The surface this nanobody covers on its target, a bacterial VOC family protein, is mostly loops, with hydrophobic side chains, exposed backbone and several charged residues.

Target sequence: MKRNLQYEFHHFGIPLQDGRCEGTFSEKAGMLTSDNPGKFKVQWHRFTDDSPLHPLLKTVPHVAFKVDNLSAAIRDEDIILGPYEPIDDYFVAVINDAGVPIELIQTTLTDEELWERARTGKGSLYRK

Starting nanobody: EVQLVESGGGLVQAGGSLRLSCVASGIKLSSGTRAWYRQPPGNERDWVATIFGAFITYADSVKGRFTVSRDNAKNTLYLQMNSLEPEDTATYYCWDQFAKIWGQGTLVTVSS

In silico complex, binder last:
């Protein structure tokens, strides 16, 4: 196993327990996501009671990093979600690092391409 | 006690098909993430496919050839493997997110 994996910060995800959350709803995930394309890369999420996502993801903020090799990055980790492809050409897994959800992303998409696909529903997260 | 038991492996010629099963006990398949992994002889375990709620995702190396399905009444996850290649030779494992356990694996050997 290579020890020189590179991790590039991508965003924080903040689970909201109460209040309003504008954004795009995924029925499959039971999750509403409010993207923040602004200066501070922060997403907000609100979850339905029947969301199948791991409890840590629904209660603890997560930090996300891009990696060049998702399979290597998750090897020997405590995986709590995925790997899966929520947006076309954008692969994600989430691991539990001492109680903190760490999202690991493998993609060739630019942030602009990713946002456009998310906005137009191009991915399994939003398709029926 | 929670267990995952894989079955359906065997010897098959290249171009052939196999269907693997993963039967869960002590935990319901319909909750959380379940995945197929494989470990080729002498190599590390690699991700093959994930099912999580209504999401089904495949590694690029198996897309179009492998299909995951599930039968919640039988608490069973399936991996249908078509157009098998010698490079698919591996022990195939089922993994469960909540139990954080692996099955014992089922060996698939694809001969040319």
């Amino acid at each position: 196993m290579k020890r020189n994996l590179q991790y590039e910060f991508h965003h924080f995800g903040i689970p909201l327990q109460d209040g309003r959350c504008e954004g795009t709803f995924s029925e499959k995930a039971g999750m509403l996501t409010s993207d923040n394309p602004g200066k501070f890369k922060v997403q907000w999420h609100r979850f339905t009671d029947d969301s199948p996502l791991h409890p840590l993801l629904k209660t603890v903020p997560h930090v996300a990093f891009k990696v060049d090799n998702l399979s290597a990055a998750i090897r020997d980790e405590d995986i709590i979600l995925g790997p899966y492809e929520p947006i076309d050409d954008y692969f994600v897994a989430v691991i539990n690092d001492a109680g903190v959800p760490i999202e690991l992303i493998q993609t060739t998409l630019t942030d602009e391409e990713l946002w456009e696909r998310a906005r137009t529903g191009k991915g399994s997260l939003y398709r029926k | 006690e929670v267990q995952l038991v894989e079955s359906g492996g065997g010897l098959v010629q290249a171009g052939g098909s196999l269907r693997l099963s993963c039967v869960a006990s002590g935990i319901k398949l319909s909750s959380g993430t379940r995945a197929w992994y494989r470990q080729p002889p002498g190599n590390e375990r690699d991700w093959v496919a994930t099912i999580f709620g209504a999401f089904i995702t495949y590694a690029d190396s198996v897309k179009g050839r492998f299909t995951v399905s599930r039968d919640n009444a039988k608490n069973t996850l399936y991996l249908q493997m078509n157009s098998l290649e010698p490079e698919d030779t591996a022990t195939y494992y089922c993994w469960d997110q909540f139990a954080k356990i692996w099955g014992q694996g089922t060996l698939v050997t694809v001969s040319s």

Numbering runs sequentially along each chain, not by an antibody scheme. All structures and binding effects here are computed rather than measured, so they could be mistaken.

At the start, the binder's CDR2 lies over target residues Leu81 to Glu85, CDR3 meets the target's Asp78 to Ile80, and the framework reaches the target's Arg75. Each design is built on and compared with the reference, meaning the best design so far.

## Design 1: positions 52 and 57

Predicted binding after Phe52 to Tyr and Thr57 to Ile is reduced. In the reference, Phe52 sits against the target's Pro52, Leu53 and Leu81, while Thr57 hydrogen-bonds to the backbone of target Glu85. Tyrosine would bring a hydroxyl among hydrophobic neighbours, and isoleucine lacks threonine's hydroxyl. Either could hurt, but the variant cannot be placed reliably on the target, so this is conjecture. The starting nanobody remains the reference.

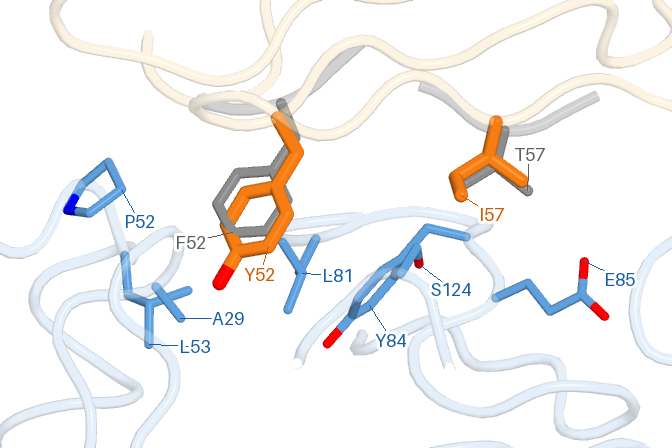
Phe52 to Tyr and Thr57 to Ile, with old side chains gray, new ones orange, and target residues including Pro52, Leu81 and Glu85 blue. The close-ups each come from a single predicted structure, whose polar contacts are dashed; the text counts only contacts that most of the models share.

## Design 2: positions 33, 55 and 100

Should the binder carry Thr33 to Trp, Phe55 to Glu and Lys100 to Gln, its affinity is expected to rise. In CDR1, where threonine only grazed the target, tryptophan reaches target Leu53, Leu81 and Tyr84. Glu55 exchanges broad aromatic contact for a salt bridge to target Arg127. Gln100 gives up a salt bridge to target Asp78, but meets target His54 and hydrogen-bonds to the backbone of target Ile80.

The binder also shifts: its Phe52 leaves target Pro52 and Leu53, and its Tyr37 bonds to the backbone of target Gly82. No single substitution can take the credit, and all three enter the reference.

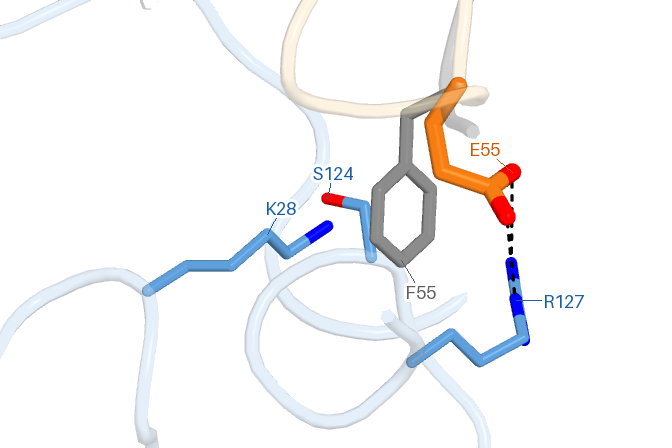
Phe55 to Glu near target Lys28, Ser124 and Arg127, with the old binder laid onto the new pose.

## Design 3: position 53

According to the prediction, Gly53 to Phe makes the binder no better or worse at holding the target. The ring rests against target Lys28, which glycine hardly reached, but hydrogen bonds from the binder's Phe52 backbone to that lysine and from its Gln100 to target Ile80 disappear. Gains and losses may cancel, and Gly53 stays.

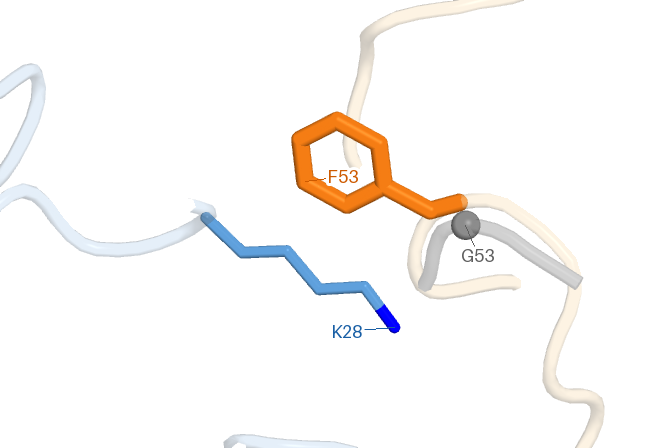
Gly53 to Phe beside target Lys28.

## Design 4: position 33

The Trp33 to Ile variant is predicted to bind about equally well. Isoleucine keeps target Leu81 but loses Leu53 and Tyr84, while the binder's Trp95 picks up target Ile79 and Ile80. A smaller hydrophobic residue seems adequate, perhaps because other contacts compensate. The reference keeps Trp33.

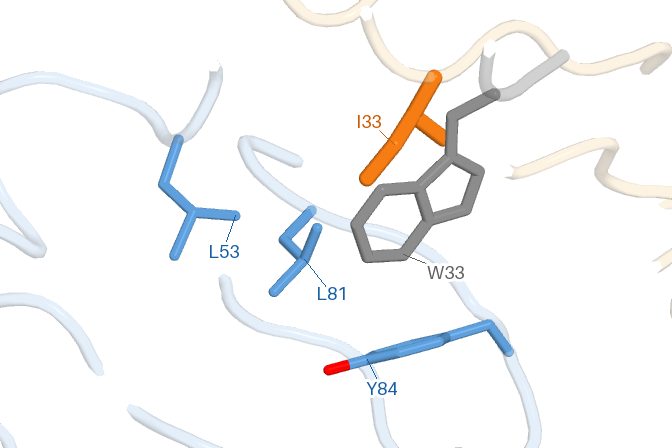
Trp33 to Ile with target Leu53, Leu81 and Tyr84.

## Design 5: position 98

Modelled binding after Phe98 to Leu is greatly improved. Both side chains touch target Pro52 from CDR3, so the local contact does not explain the gain. Elsewhere, the binder's Trp33 gains target Ala29, and its Thr50 and Thr57 gain target Tyr84, although its Gln97 loses hydrogen bonds to the backbone of target Ile80 and Gly82. The smaller leucine may let the whole interface settle differently. Leu98 is carried forward.

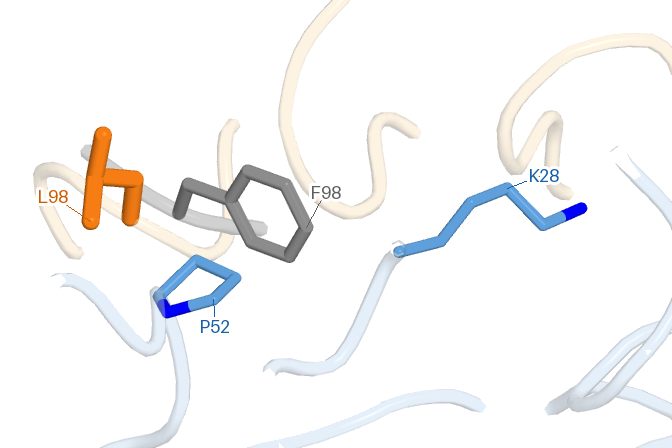
Phe98 to Leu with target Lys28 and Pro52.

## Design 6: position 56

Should the binder carry Ile56 to Gly, its computed affinity rises. Neither residue has a lasting contact with the target. The binder even loses its Phe52 backbone bond to target Lys28 and some contact between its Glu55 and target Arg127, though that salt bridge survives. Contacts do not account for the result; glycine may let CDR2 adopt a more comfortable backbone shape. Gly56 joins the reference.

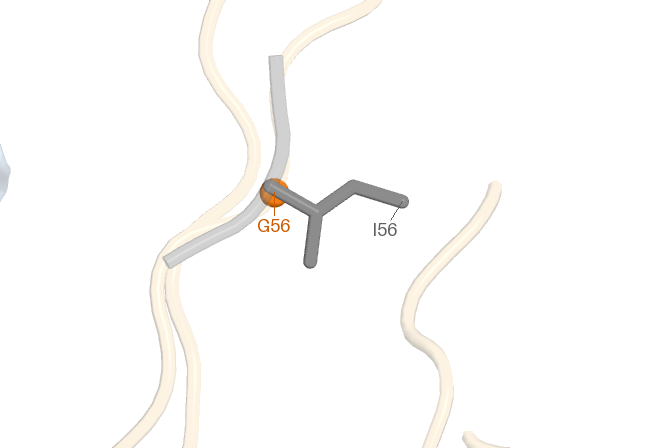
Ile56 to Gly, with no target residue close enough to draw.

## Design 7: positions 53, 55 and 97

According to the prediction, Gly53 to Trp, Glu55 to Asp and Gln97 to Leu together make the binder far worse at holding the target. Trp53 leans on target Lys28, and Asp55 forms salt bridges with target Lys28 and Arg127, which looks favorable. Leu97, however, loses glutamine's hydrogen bond to the backbone of target Pro52 and its contact with target Leu81. The binder's Tyr37 also loses its bond to target Gly82. Position 97 is a plausible culprit, though it is not isolated here. None of the three is kept.

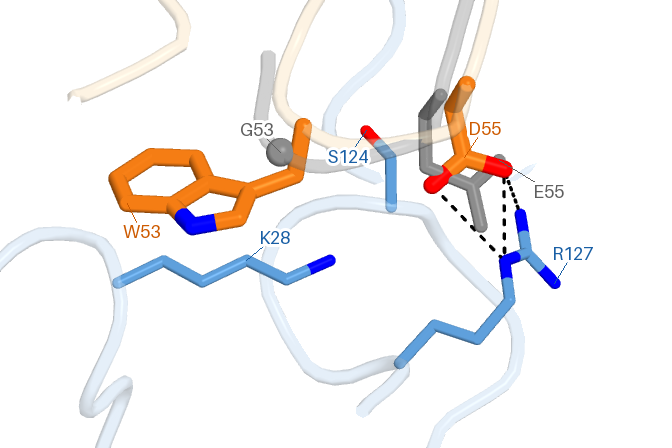
Glu55 to Asp and Gly53 to Trp near target Lys28, Ser124 and Arg127.

## Design 8: positions 33 and 100

The variant with Trp33 to Phe and Gln100 to Lys is expected to bind much worse. Phe33 retains target Leu53, Leu81 and Tyr84 but misses Ala29 and Pro52. Lys100 recovers the salt bridge to target Asp78 while leaving Ile80, and the binder's Tyr37 again loses its backbone partner. Since isoleucine was tolerated at 33, suspicion falls more on the lysine, without proof. The reference is unchanged.

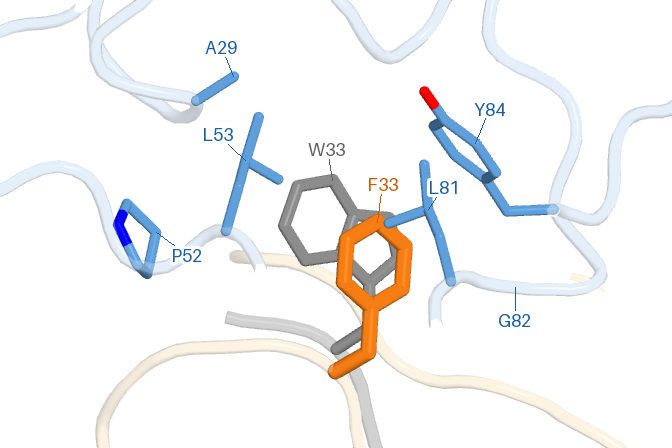
Trp33 to Phe among target Ala29, Pro52, Leu53, Leu81 and Tyr84.

## Design 9: positions 53 and 54

Predicted binding after Gly53 to Tyr and Ala54 to Asp is improved. Tyr53 lies against target Lys28, whose long side chain suits an aromatic partner, and the binder's Glu55 regains close contact with target Arg127. Asp54, like the alanine before it, has no stable partner, but its charge may complement this basic patch. Phenylalanine at 53 touched the same lysine without benefit, so the ring alone may not be the reason. Both substitutions are carried forward.

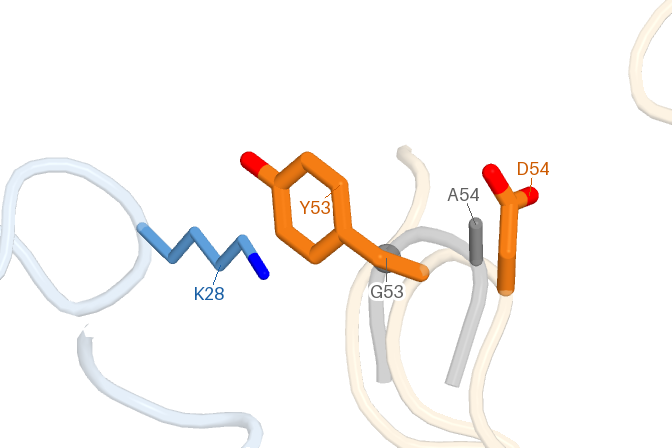
Gly53 to Tyr and Ala54 to Asp near target Lys28.

## Design 10: position 52

Should the binder carry Phe52 to Glu, its affinity is predicted to fall sharply. The ring nestles among target Lys28, Tyr84, Ser124 and Leu125. Glutamate adds a salt bridge to that lysine and a hydrogen bond to the serine, but loses the leucine, and the binder's Thr57 loses its bond to target Glu85. The new polar contacts probably cannot repay the cost of putting a charge where the ring sat. Phe52 stays.

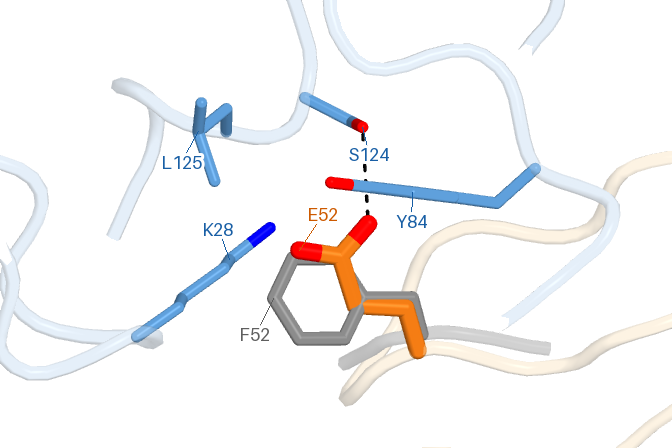
Phe52 to Glu among target Lys28, Tyr84, Ser124 and Leu125.

## Design 11: positions 50, 52 and 98

According to the prediction, Thr50 to Val, Phe52 to Leu and Leu98 to Arg leave the binder much worse at holding the target. Valine resembles threonine in shape but loses the hydrogen bond to the backbone of target Pro83. Leu52 retains only target Tyr84, and Arg98 comes away from target Pro52. The binder's Trp95 and Gln97 lose contacts too, and new framework bonds to target Arg75 and Ser71 apparently cannot compensate. The blame cannot be divided, and all three are dropped.

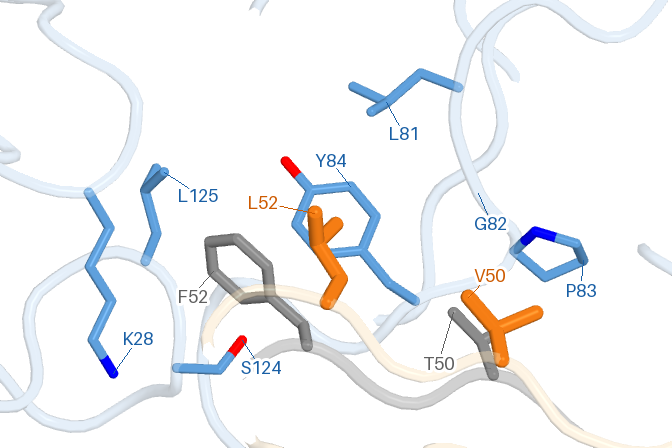
Phe52 to Leu and Thr50 to Val, with target residues including Pro83, Tyr84 and Leu125.

## Design 12: position 50

The Thr50 to Ile variant is modelled as binding far worse. Isoleucine touches target Gly82, Pro83 and Tyr84, but the hydrogen bond to the Pro83 backbone is gone, and the binder's Trp95 loses target Leu81. Extra hydrophobic contact seems a poor replacement for the hydroxyl. The reference keeps Thr50.

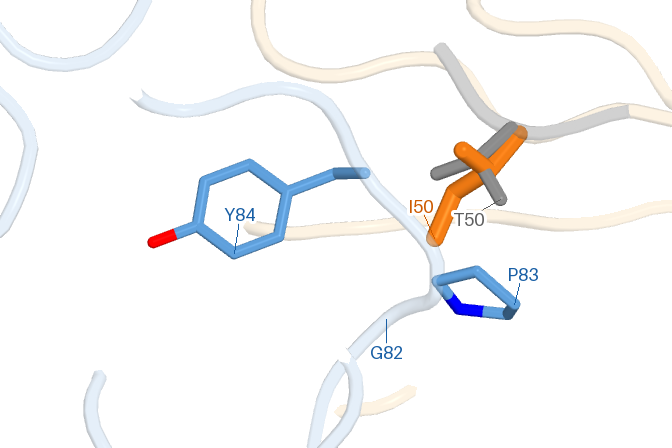
Thr50 to Ile against target Gly82, Pro83 and Tyr84.

## Design 13: position 97

Computed binding after Gln97 to Leu is greatly reduced. Leucine still touches target Leu81 but lacks the amide for bonding to the backbone of target Pro52. Nearby, the binder's Trp95 loses target Ile79 and Leu81, and its Gln100 loses the bond to target Ile80, suggesting that Gln97 positions much of CDR3. This substitution alone could explain design 7, and it is not kept.

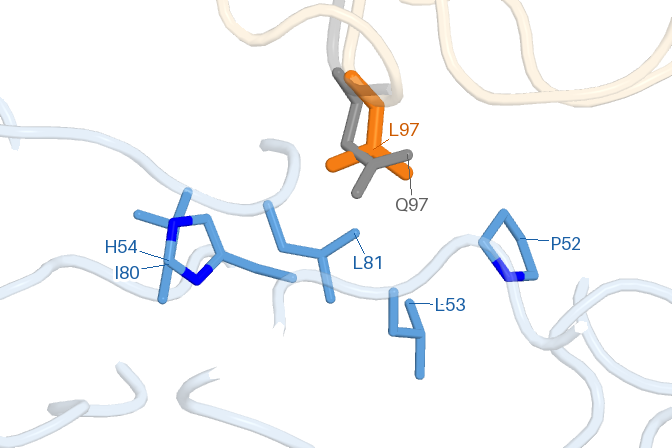
Gln97 to Leu with target Pro52, Leu53, His54, Ile80 and Leu81.

## Design 14: positions 52 and 55

Should the binder carry Phe52 to Tyr and Glu55 to Ser, its expected affinity falls steeply. Tyr52 hydrogen-bonds to target Ser124 but loses Lys28 and Leu125. The short, neutral Ser55 gives up the salt bridge to target Arg127, and the binder's Leu98 leaves target Pro52. Either substitution could be responsible, and neither is retained.

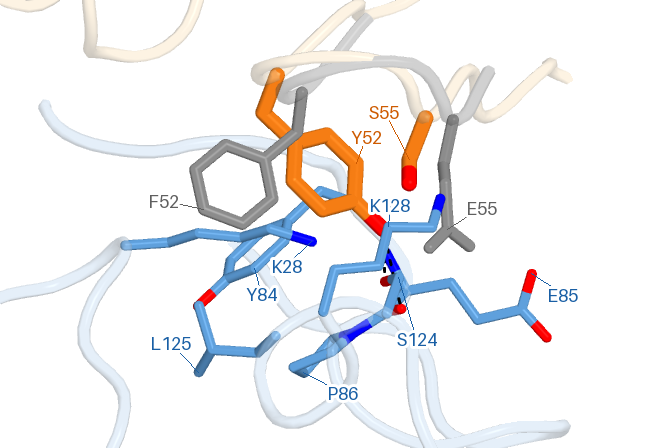
Phe52 to Tyr and Glu55 to Ser, with target residues including Lys28, Tyr84, Ser124 and Leu125.

## Design 15: position 50

According to the prediction, Thr50 to Ala makes the binder far worse at holding the target. Alanine only brushes target Pro83, losing both the hydrogen bond and the contact with target Tyr84. The binder's Tyr37 and Trp95 also lose contacts. Larger and smaller nonpolar replacements both fare badly, which points to the hydroxyl more than to size. Thr50 stays.

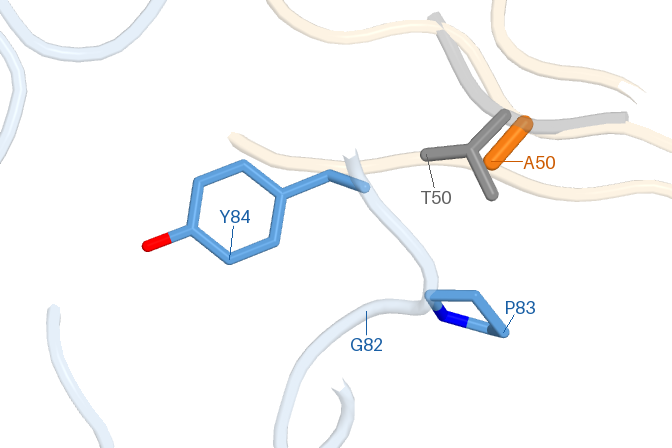
Thr50 to Ala beside target Gly82, Pro83 and Tyr84.

## Design 16: position 100

The Gln100 to Glu variant is predicted to bind worse. Glutamate keeps touching target His54 and gains a hydrogen bond to it, but loses both the contact and the backbone bond with target Ile80. A likely reason is that glutamine's amide can donate to a backbone carbonyl, whereas a carboxylate cannot. The reference keeps Gln100.

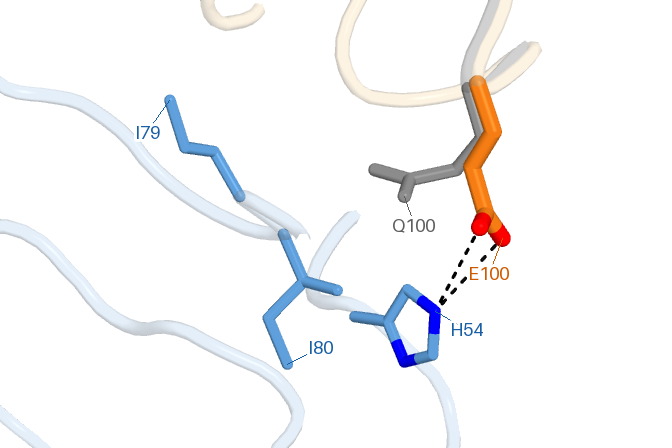
Gln100 to Glu near target His54, Ile79 and Ile80.

## The resulting binder

The best overall is design 9, with a confidently modelled interface and much better predicted binding than the start. It carries Thr33 to Trp, Gly53 to Tyr, Ala54 to Asp, Phe55 to Glu, Ile56 to Gly, Phe98 to Leu and Lys100 to Gln.

Final sequence: EVQLVESGGGLVQAGGSLRLSCVASGIKLSSGWRAWYRQPPGNERDWVATIFYDEGTYADSVKGRFTVSRDNAKNTLYLQMNSLEPEDTATYYCWDQLAQIWGQGTLVTVSS

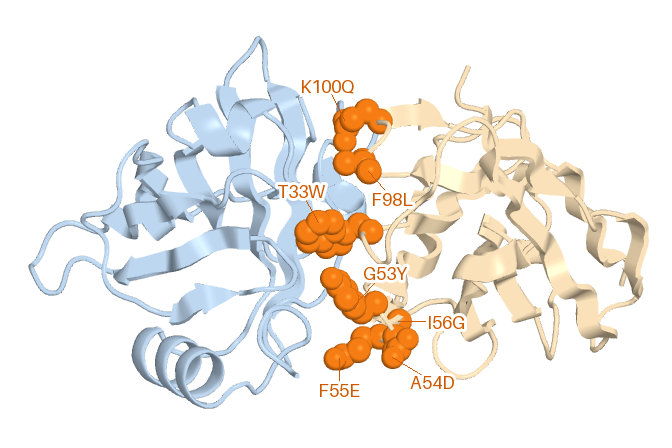
The whole final complex, with the target pale blue, the binder pale orange and side chains that differ from the start as orange spheres.

## What this target wants

The predictions favor a binder that hydrogen-bonds to the target's exposed loop backbone: Thr50 to target Pro83, Gln97 to target Pro52 and Gln100 to target Ile80. Single substitutions support each of these. The binder's Tyr37 and Thr57 make similar bonds, though neither is tested alone.

Around these bonds, the predictions favor hydrophobic contact from binder Phe52, Trp95, tryptophan or isoleucine at 33, and leucine rather than phenylalanine at 98. Glycine is preferred to isoleucine at 56. Toward target Lys28 and Arg127, the favored CDR2 carries Tyr53, Asp54 and Glu55, although each arrives with other substitutions.

The changes to avoid, as predicted, are nonpolar replacements at binder positions 50 and 97, glutamate at 52 or 100, and probably lysine at 100. On this surface, a new salt bridge does not appear to make up for a lost backbone hydrogen bond or a well-seated aromatic ring.